Researcher: The target is a retrotransposon Copia-like N-terminal domain-containing protein from Closterium sp. NIES-67, possibly one domain of it: MAYPSASLSNPITPLRLDPNGSSPNFKEWSYGVDKHLLSRKIEGICLKDVLLNRGKGKMPILPKKLSATATGEELKTHEESMSKYEESYSVWEQADAAIIGVFVGTTPSELVKTYHNYPSAHAIWEYLNDRFLNKTAKS

The starting binder is a nanobody, numbered sequentially rather than by an antibody scheme: QVQLQESGGGLVQAGGSLRLSCKASGITFSGSFMTWYRQAPGKERELVALIVNNDITYTVDSVKGRFTISRDNVQNTVYLEMNNLKPEDTAVYYCNAHPKRYGEEYWGQGTQVTVSS

This is the structural model for those sequences.
């Protein structure tokens, strides 16, 4: 089965990659991704917000490490912060992986080999837009 | 701390099968995709397969149809089922978890697969 939400009801035309490294259908593909993600949520997190790294879709921030001289109160506070971080990251990571699954299922092997180790779906999205979106030279 | 432990490698004759396992601790698979790489002597480490959220998998063309990646989120284990093995599959196989939870990429120690002709 393809991605759970896209198997039969909101297909994305796969991204094509020409031999010269350009994509003739990048805009169509990116629009399809946007529409596919628009209404989807995982654990209450909107996938479009994860794609754009905004709101509840932002990657959680690891709490600062305790100093060697931390008090018992500081240790307790840090343990509570770490617990909240772990829960937030676990939920966020599920949504992030769902978007990466869309990319893996709809982009050519050459691109998967390039982006498979990127830190997030947002990072992959930024890379793909930077590579394939026609950018007018800064004016 | 995240730890990845590969197992299941060994010596097998061409045409044979092996199943590799990568057990993780300190990480929850449900939010991360997991990757198998391999490195043959004198070659760069190369991607073999990856798995994203249950049903989405990718395998490189050279092993497509022969290798299958899967995972068990309850046991925090990812598998690489290798069938119809060929001598060119001889390599150390590494498991990689792609979470940035602690700011670092995590690798297992590797498991040797040797395919004799």
């Amino acid at each position: 089965m393809a991605y759970p939400s896209a198997s039969l009801s909101n297909p994305i035309t796969p991204l094509r990659l020409d031999p010269n490294g350009s994509s003739p259908n990048f805009k169509e593909w990116s629009y399809g991704v946007d529409k596919h993600l628009l209404s989807r949520k995982i654990e209450g997190i909107c996938l479009k917000d994860v794609l754009l790294n905004r709101g509840k879709g932002k990657m959680p921030i690891l709490p600062k490490k305790l100093s060697a001289t931390a008090t018992g109160e500081e240790l307790k506070t840090h343990e509570e912060s770490m617990s909240k971080y772990e829960e937030s990251y676990s939920v966020w990571e599920q949504a992030d992986a769902a978007i990466i699954g869309v990319f893996v299922g709809t982009t050519p092997s050459e691109l998967v080999k390039t982006y498979h180790n990127y830190p997030s779906a947002h990072a992959i999205w930024e890379y793909l837009n930077d590579r394939f979106l026609n950018k007018t030279a800064k004016s | 701390q995240v730890q990845l432990q590969e197992s299941g490698g060994g010596l097998v004759q061409a045409g044979g099968s092996l199943r590799l396992s990568c057990k993780a601790s300190g990480i929850t698979f449900s939010g991360s995709f997991m990757t198998w790489y391999r490195q043959a002597p004198g070659k760069e480490r190369e991607l073999v397969a990856l798995i994203v959220n249950n049903d989405i998998t990718y395998t490189v063309d050279s092993v497509k149809g022969r290798f299958t990646i899967s995972r068990d989120n309850v046991q925090n284990t990812v598998y690489l089922e290798m069938n119809n093995l060929k001598p060119e599959d001889t390599a150390v196989y590494y498991c990689n978890a792609h979470p940035k939870r602690y700011g670092e990429e995590y690798w297992g120690q590797g498991t040797q697969v040797t395919v004799s002709s």

Where do they meet?

Modeller: On a mostly helical surface. The binder's CDR3 faces target Glu86, Tyr89 and Glu93, CDR1 and CDR2 cover a nonpolar stretch from target Ala97 to Val104, and the framework reaches target His116. Every structure and outcome here is a computed prediction, not a measurement.

Researcher: What happens with binder asparagine 53 to glycine and lysine 100 to arginine?

Modeller: The pair is predicted to be harmless, and the start remains our baseline, the best design so far. In CDR3, Arg100 gains a salt bridge to target Asp96 and a hydrogen bond to target Pro119's backbone, but gives up lysine's contacts with target Met59 and Tyr89, perhaps an even trade.

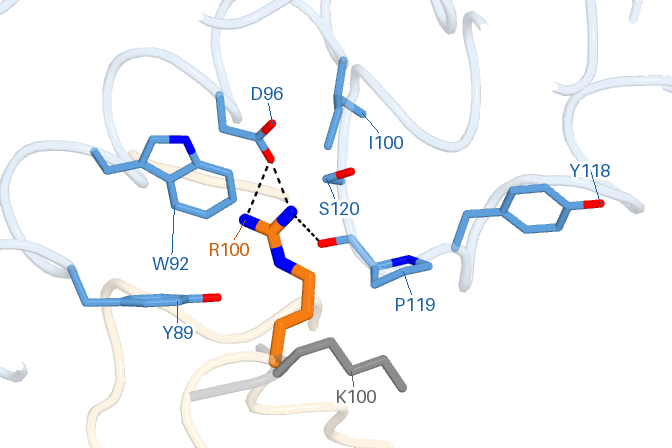
Lysine 100 to arginine, with the old side chain gray, the new orange, and target residues including Asp96 and Pro119 blue. Dashes in these pictures mark polar contacts in a single prediction; the text follows the consensus of the predictions, so the two can differ.

Researcher: Threonine 35 to isoleucine, isoleucine 56 to phenylalanine and lysine 100 to tyrosine?

Modeller: This mutant comes out far behind in the prediction, with no reliable placement. Binder Ile56 lies against target Gly101, where a ring may be too bulky, but any of the edits could be responsible.

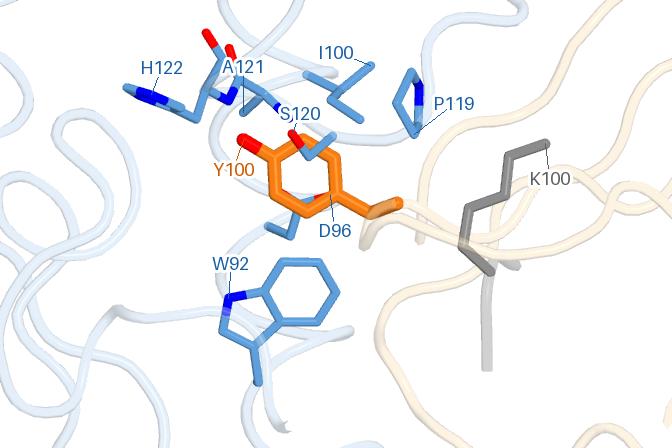
Lysine 100 to tyrosine, overlaid on the earlier pose, near target Trp92, Asp96 and Pro119.

Researcher: Aspartate 55 to arginine, proline 99 to aspartate and tyrosine 102 to leucine?

Modeller: They are predicted to be harmful, and the docking becomes uncertain. Leucine cannot reproduce the hydrogen bond from CDR3 Tyr102 to target Glu86, which may contribute.

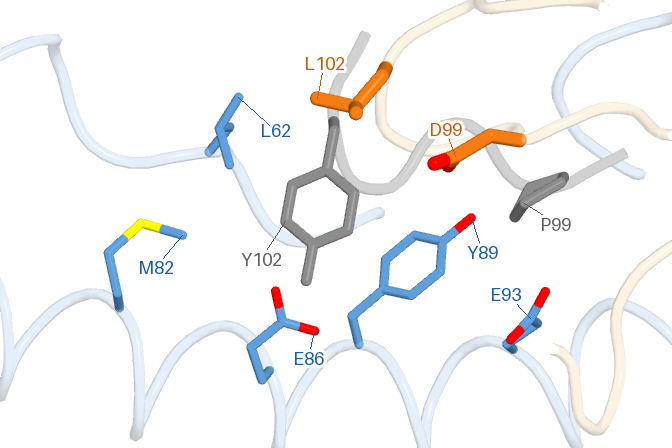
Tyrosine 102 to leucine and proline 99 to aspartate, near target Glu86, Tyr89 and Glu93.

Researcher: Serine 30 to alanine, lysine 100 to arginine and arginine 101 to histidine?

Modeller: The prediction puts this far behind, without a dependable pose. Binder Arg101 forms salt bridges with target Glu86 and Glu93, and the shorter, mostly neutral histidine probably cannot replace it.

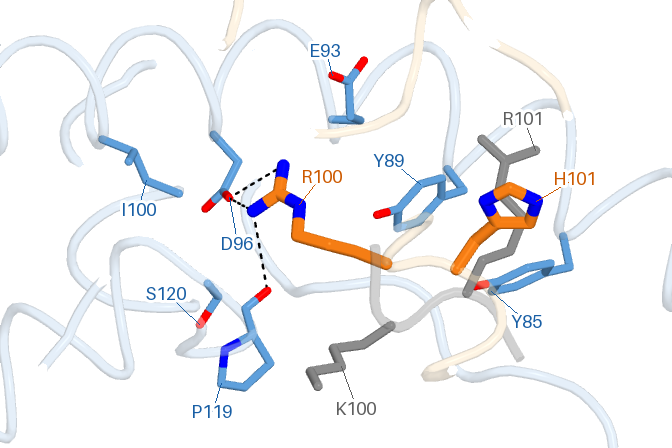
Lysine 100 to arginine and arginine 101 to histidine, near target Tyr89, Glu93 and Asp96.

Researcher: Glycine 31 to tyrosine with lysine 100 to arginine?

Modeller: This comes out ahead in the prediction and becomes the baseline. Binder Arg100 again engages target Asp96 and Pro119, while its neighbours add a hydrogen bond to target Ser90 and packing against target Glu86. CDR1 Tyr31 finds no stable partner, so any contribution from it may be indirect.

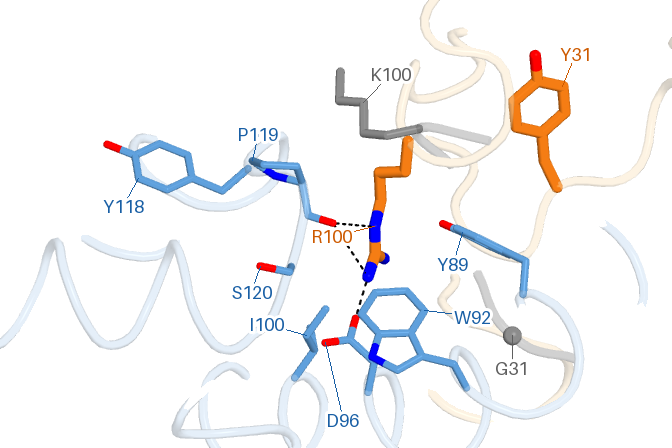
Lysine 100 to arginine and glycine 31 to tyrosine, with target Asp96 and Pro119.

Researcher: Phenylalanine 29 to tyrosine, asparagine 54 to threonine and isoleucine 56 to valine?

Modeller: Together they are predicted to be helpful, and all carry forward. The binder shifts, and CDR2 Val56 touches target Val104 as well as Gly101, although a contact with target Lys113 and a bond to target Ser109 are among those lost. The smaller side chain may fit this helix better. Neither other position makes lasting contact.

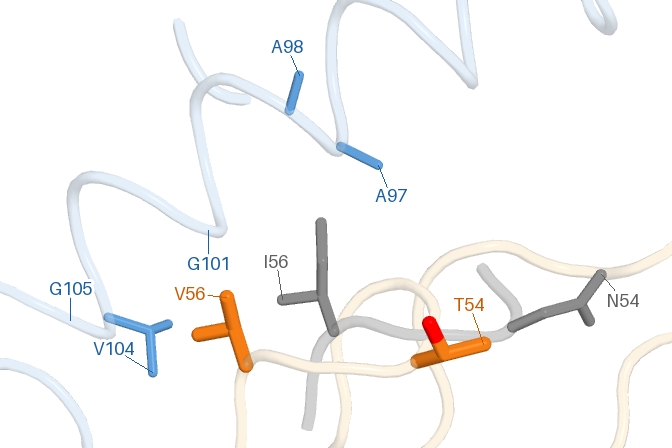
Isoleucine 56 to valine and asparagine 54 to threonine, near target Ala97, Gly101 and Val104.

Researcher: Asparagine 53 to proline, tyrosine 58 to aspartate and proline 99 to leucine?

Modeller: The mutant comes out ahead in the prediction, giving a new baseline. In CDR2, Pro53 gains nonpolar packing against target Ala97, while Asp58 preserves tyrosine's hydrogen bond to target Ser109. Binder Leu99 has no regular partner. The pose also shifts, bringing binder Leu50 against target Val112 and His116, so no single edit earns the credit.

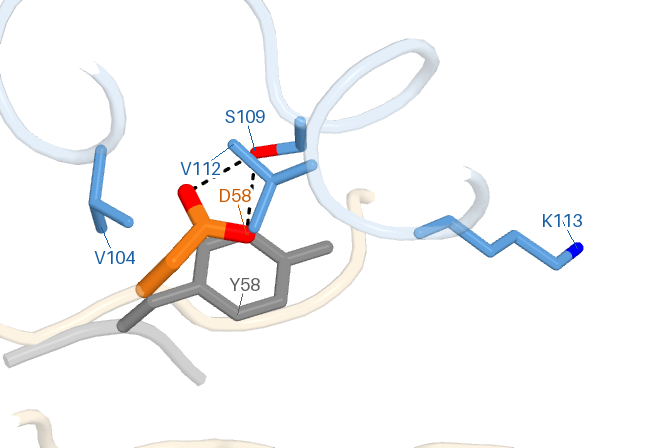
Tyrosine 58 to aspartate, near target Ser109, Val112 and Lys113.

Researcher: Serine 30 to isoleucine, proline 53 to tyrosine and arginine 101 to aspartate?

Modeller: These are predicted to be very harmful, leaving no trustworthy pose. Aspartate would put a negative charge beside target Glu86 and Glu93, plausibly turning attraction into repulsion. Tyrosine might also crowd target Ala97.

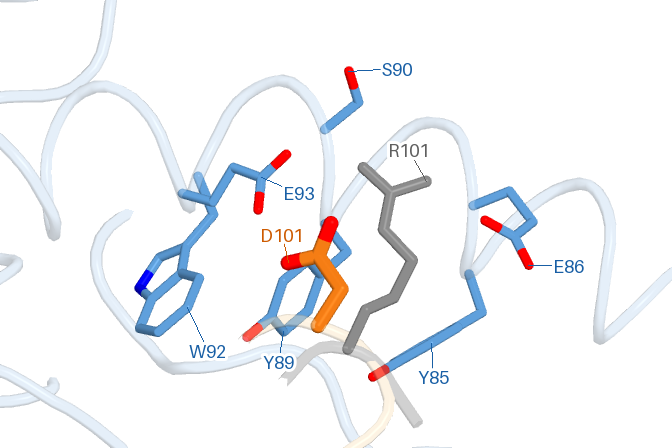
Arginine 101 to aspartate, overlaid on the earlier pose, near target Glu86, Tyr89 and Glu93.

Researcher: Tyrosine 29 to isoleucine, valine 52 to glutamine and valine 56 to threonine?

Modeller: That falls far behind in the prediction. The binder docks differently, with its Gln52 and Thr56 against target Ile61. Both valines had faced target Gly101 and Val104, a patch that probably suits polar replacements poorly.

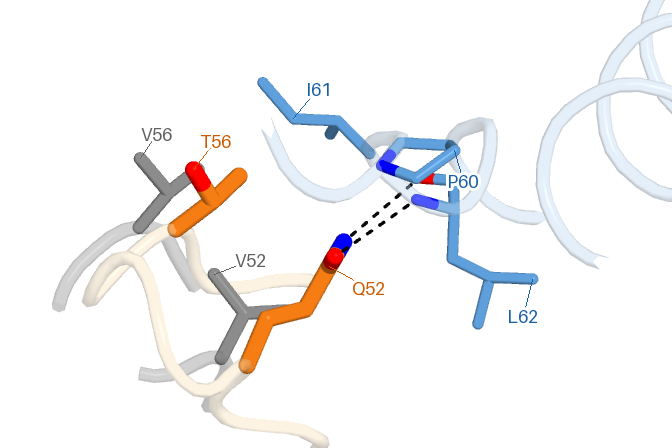
Valine 52 to glutamine and valine 56 to threonine, with the old binder overlaid on the new pose, near target Ile61 and Leu62.

Researcher: Serine 32 to valine and threonine 57 to methionine?

Modeller: The prediction is about level, so the baseline stays. Neither position engages the target much before or after. Elsewhere, packing is gained on target Ala97 and lost on target His116, and binder Arg101 drops its salt bridge to target Glu86.

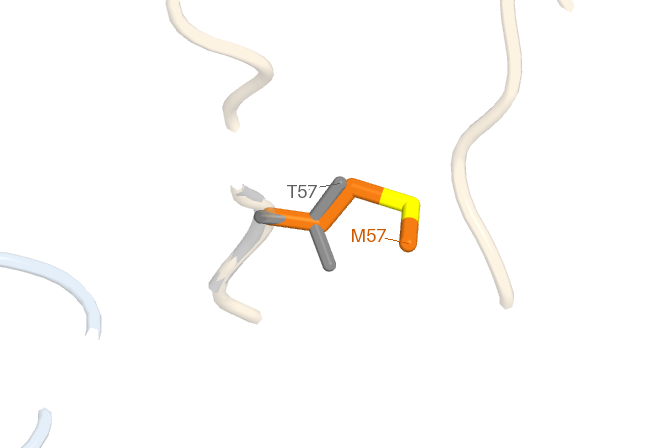
Threonine 57 to methionine, with no target residue close enough to draw.

Researcher: Tyrosine 29 to phenylalanine, histidine 98 to phenylalanine and arginine 101 to aspartate?

Modeller: This set is predicted to be severely harmful. The pose shifts, binder Asp101 holds none of arginine's contacts, and binder position 98 stops packing against target Asn117. Charge mismatch is again a likely cause, though not an isolated one.

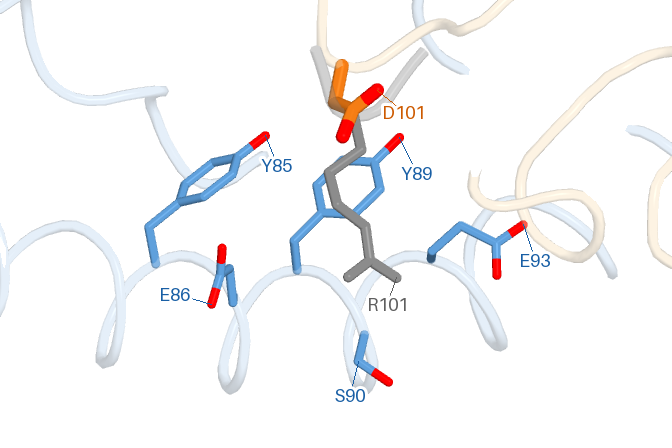
Arginine 101 to aspartate, near target Tyr85, Glu86, Tyr89 and Glu93.

Researcher: Tyrosine 31 to isoleucine and arginine 100 to isoleucine?

Modeller: The mutant lands far behind in the prediction and cannot be placed reliably. In the baseline, binder Tyr31 now rests on target Glu93 and Gln94, while binder Arg100 makes polar bonds to target Asp96 and Pro119 that isoleucine's side chain cannot. Either loss could matter.

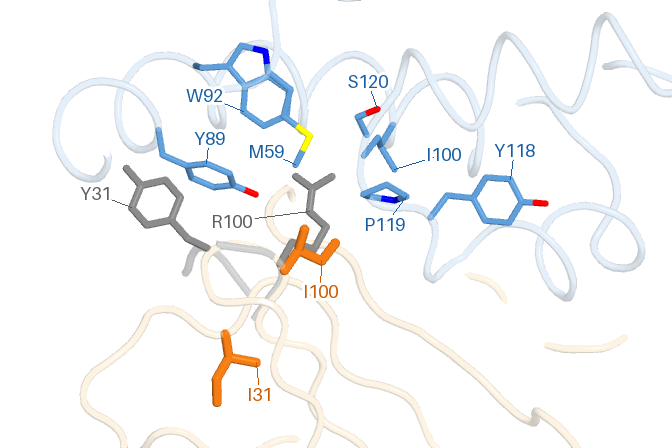
Arginine 100 to isoleucine and tyrosine 31 to isoleucine, with target Tyr89, Trp92 and Pro119.

Researcher: Serine 30 to leucine and tyrosine 31 to glutamine?

Modeller: They are predicted to be harmless, and the baseline stands. Binder Tyr31's packing disappears at little apparent cost, suggesting that the previous mutant suffers mainly from losing its Arg100.

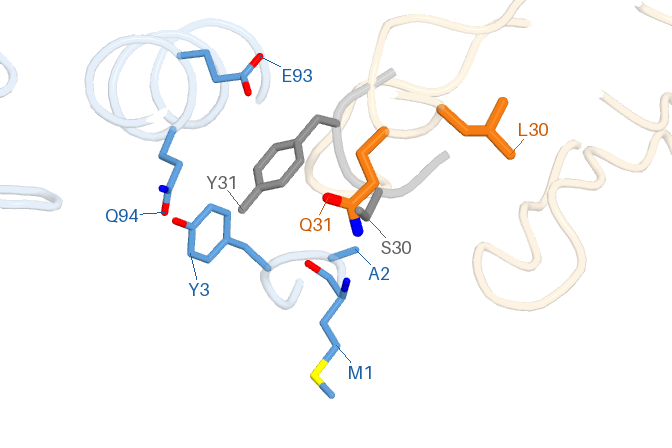
Tyrosine 31 to glutamine and serine 30 to leucine, near target Glu93 and Gln94.

Researcher: Phenylalanine 33 to tyrosine and threonine 35 to serine?

Modeller: This CDR1 pair is predicted to be helpful and joins the baseline. Binder Tyr33 keeps a ring against target Ile100, and binder Ser35 only grazes target His116. The gain may arise elsewhere: binder His98 adds a hydrogen bond to target Asn117, and binder Arg100 trades its bonds to target Asp96 and Pro119 for one to target His116's backbone.

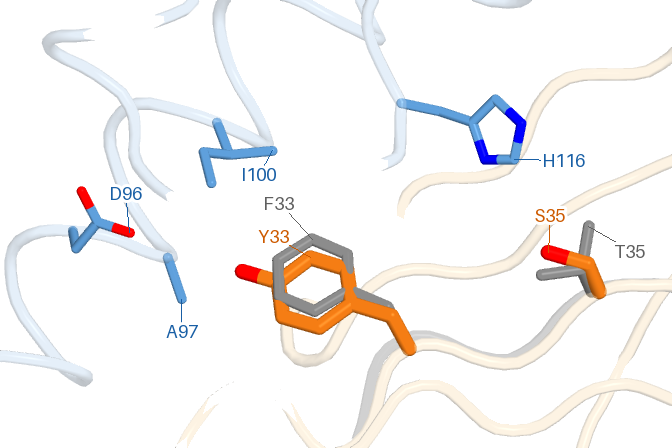
Phenylalanine 33 to tyrosine and threonine 35 to serine, near target Ile100 and His116.

Researcher: Tyrosine 33 to leucine and leucine 50 to phenylalanine?

Modeller: That comes out far behind in the prediction. Binder Leu33 leaves target Ile100 for target His116 and Asn117. Binder Phe50 adds contact with target Val104, but packing on target Gln94 and Ala97 is lost. Moving the aromatic bulk may unseat the binder from that helix.

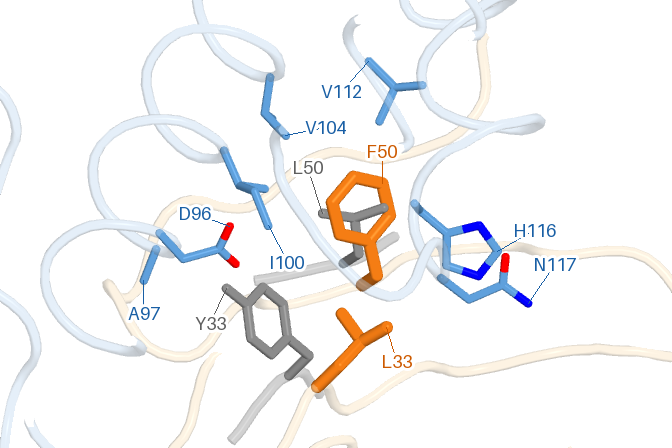
Leucine 50 to phenylalanine and tyrosine 33 to leucine, near target Ile100, Val104 and His116.

Researcher: Which design is best overall?

Modeller: The baseline that acquired Tyr33 and Ser35, which is far ahead of the start in the prediction and has a confidently modelled interface: QVQLQESGGGLVQAGGSLRLSCKASGITYSYSYMSWYRQAPGKERELVALIVPTDVTDTVDSVKGRFTISRDNVQNTVYLEMNNLKPEDTAVYYCNAHLRRYGEEYWGQGTQVTVSS

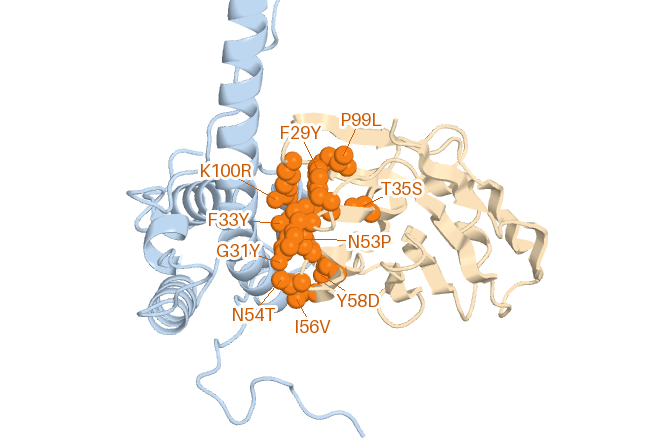
The final complex, with the target pale blue, the binder pale orange and side chains differing from the start as orange spheres.

Researcher: What does this target want from a binder?

Modeller: In CDR3, the predictions favor arginine at 101 for target Glu86 and Glu93, a long, basic hydrogen-bond donor at 100 for the backbone around target His116 to Pro119, and tyrosine at 102 for target Glu86. They also favor an aromatic ring at binder position 33 against target Ile100, and modest nonpolar side chains at binder positions 50, 52, 53 and 56. Binder Tyr37, Asp58 and His98 supply hydrogen bonds to target His116, Ser109 and Asn117, respectively.

They argue against removing the binder's positive charge at 100 or 101, making 52 and 56 polar, or adding rings at 50, 53 or 56. Because every mutant combines edits, each of these preferences remains an inference.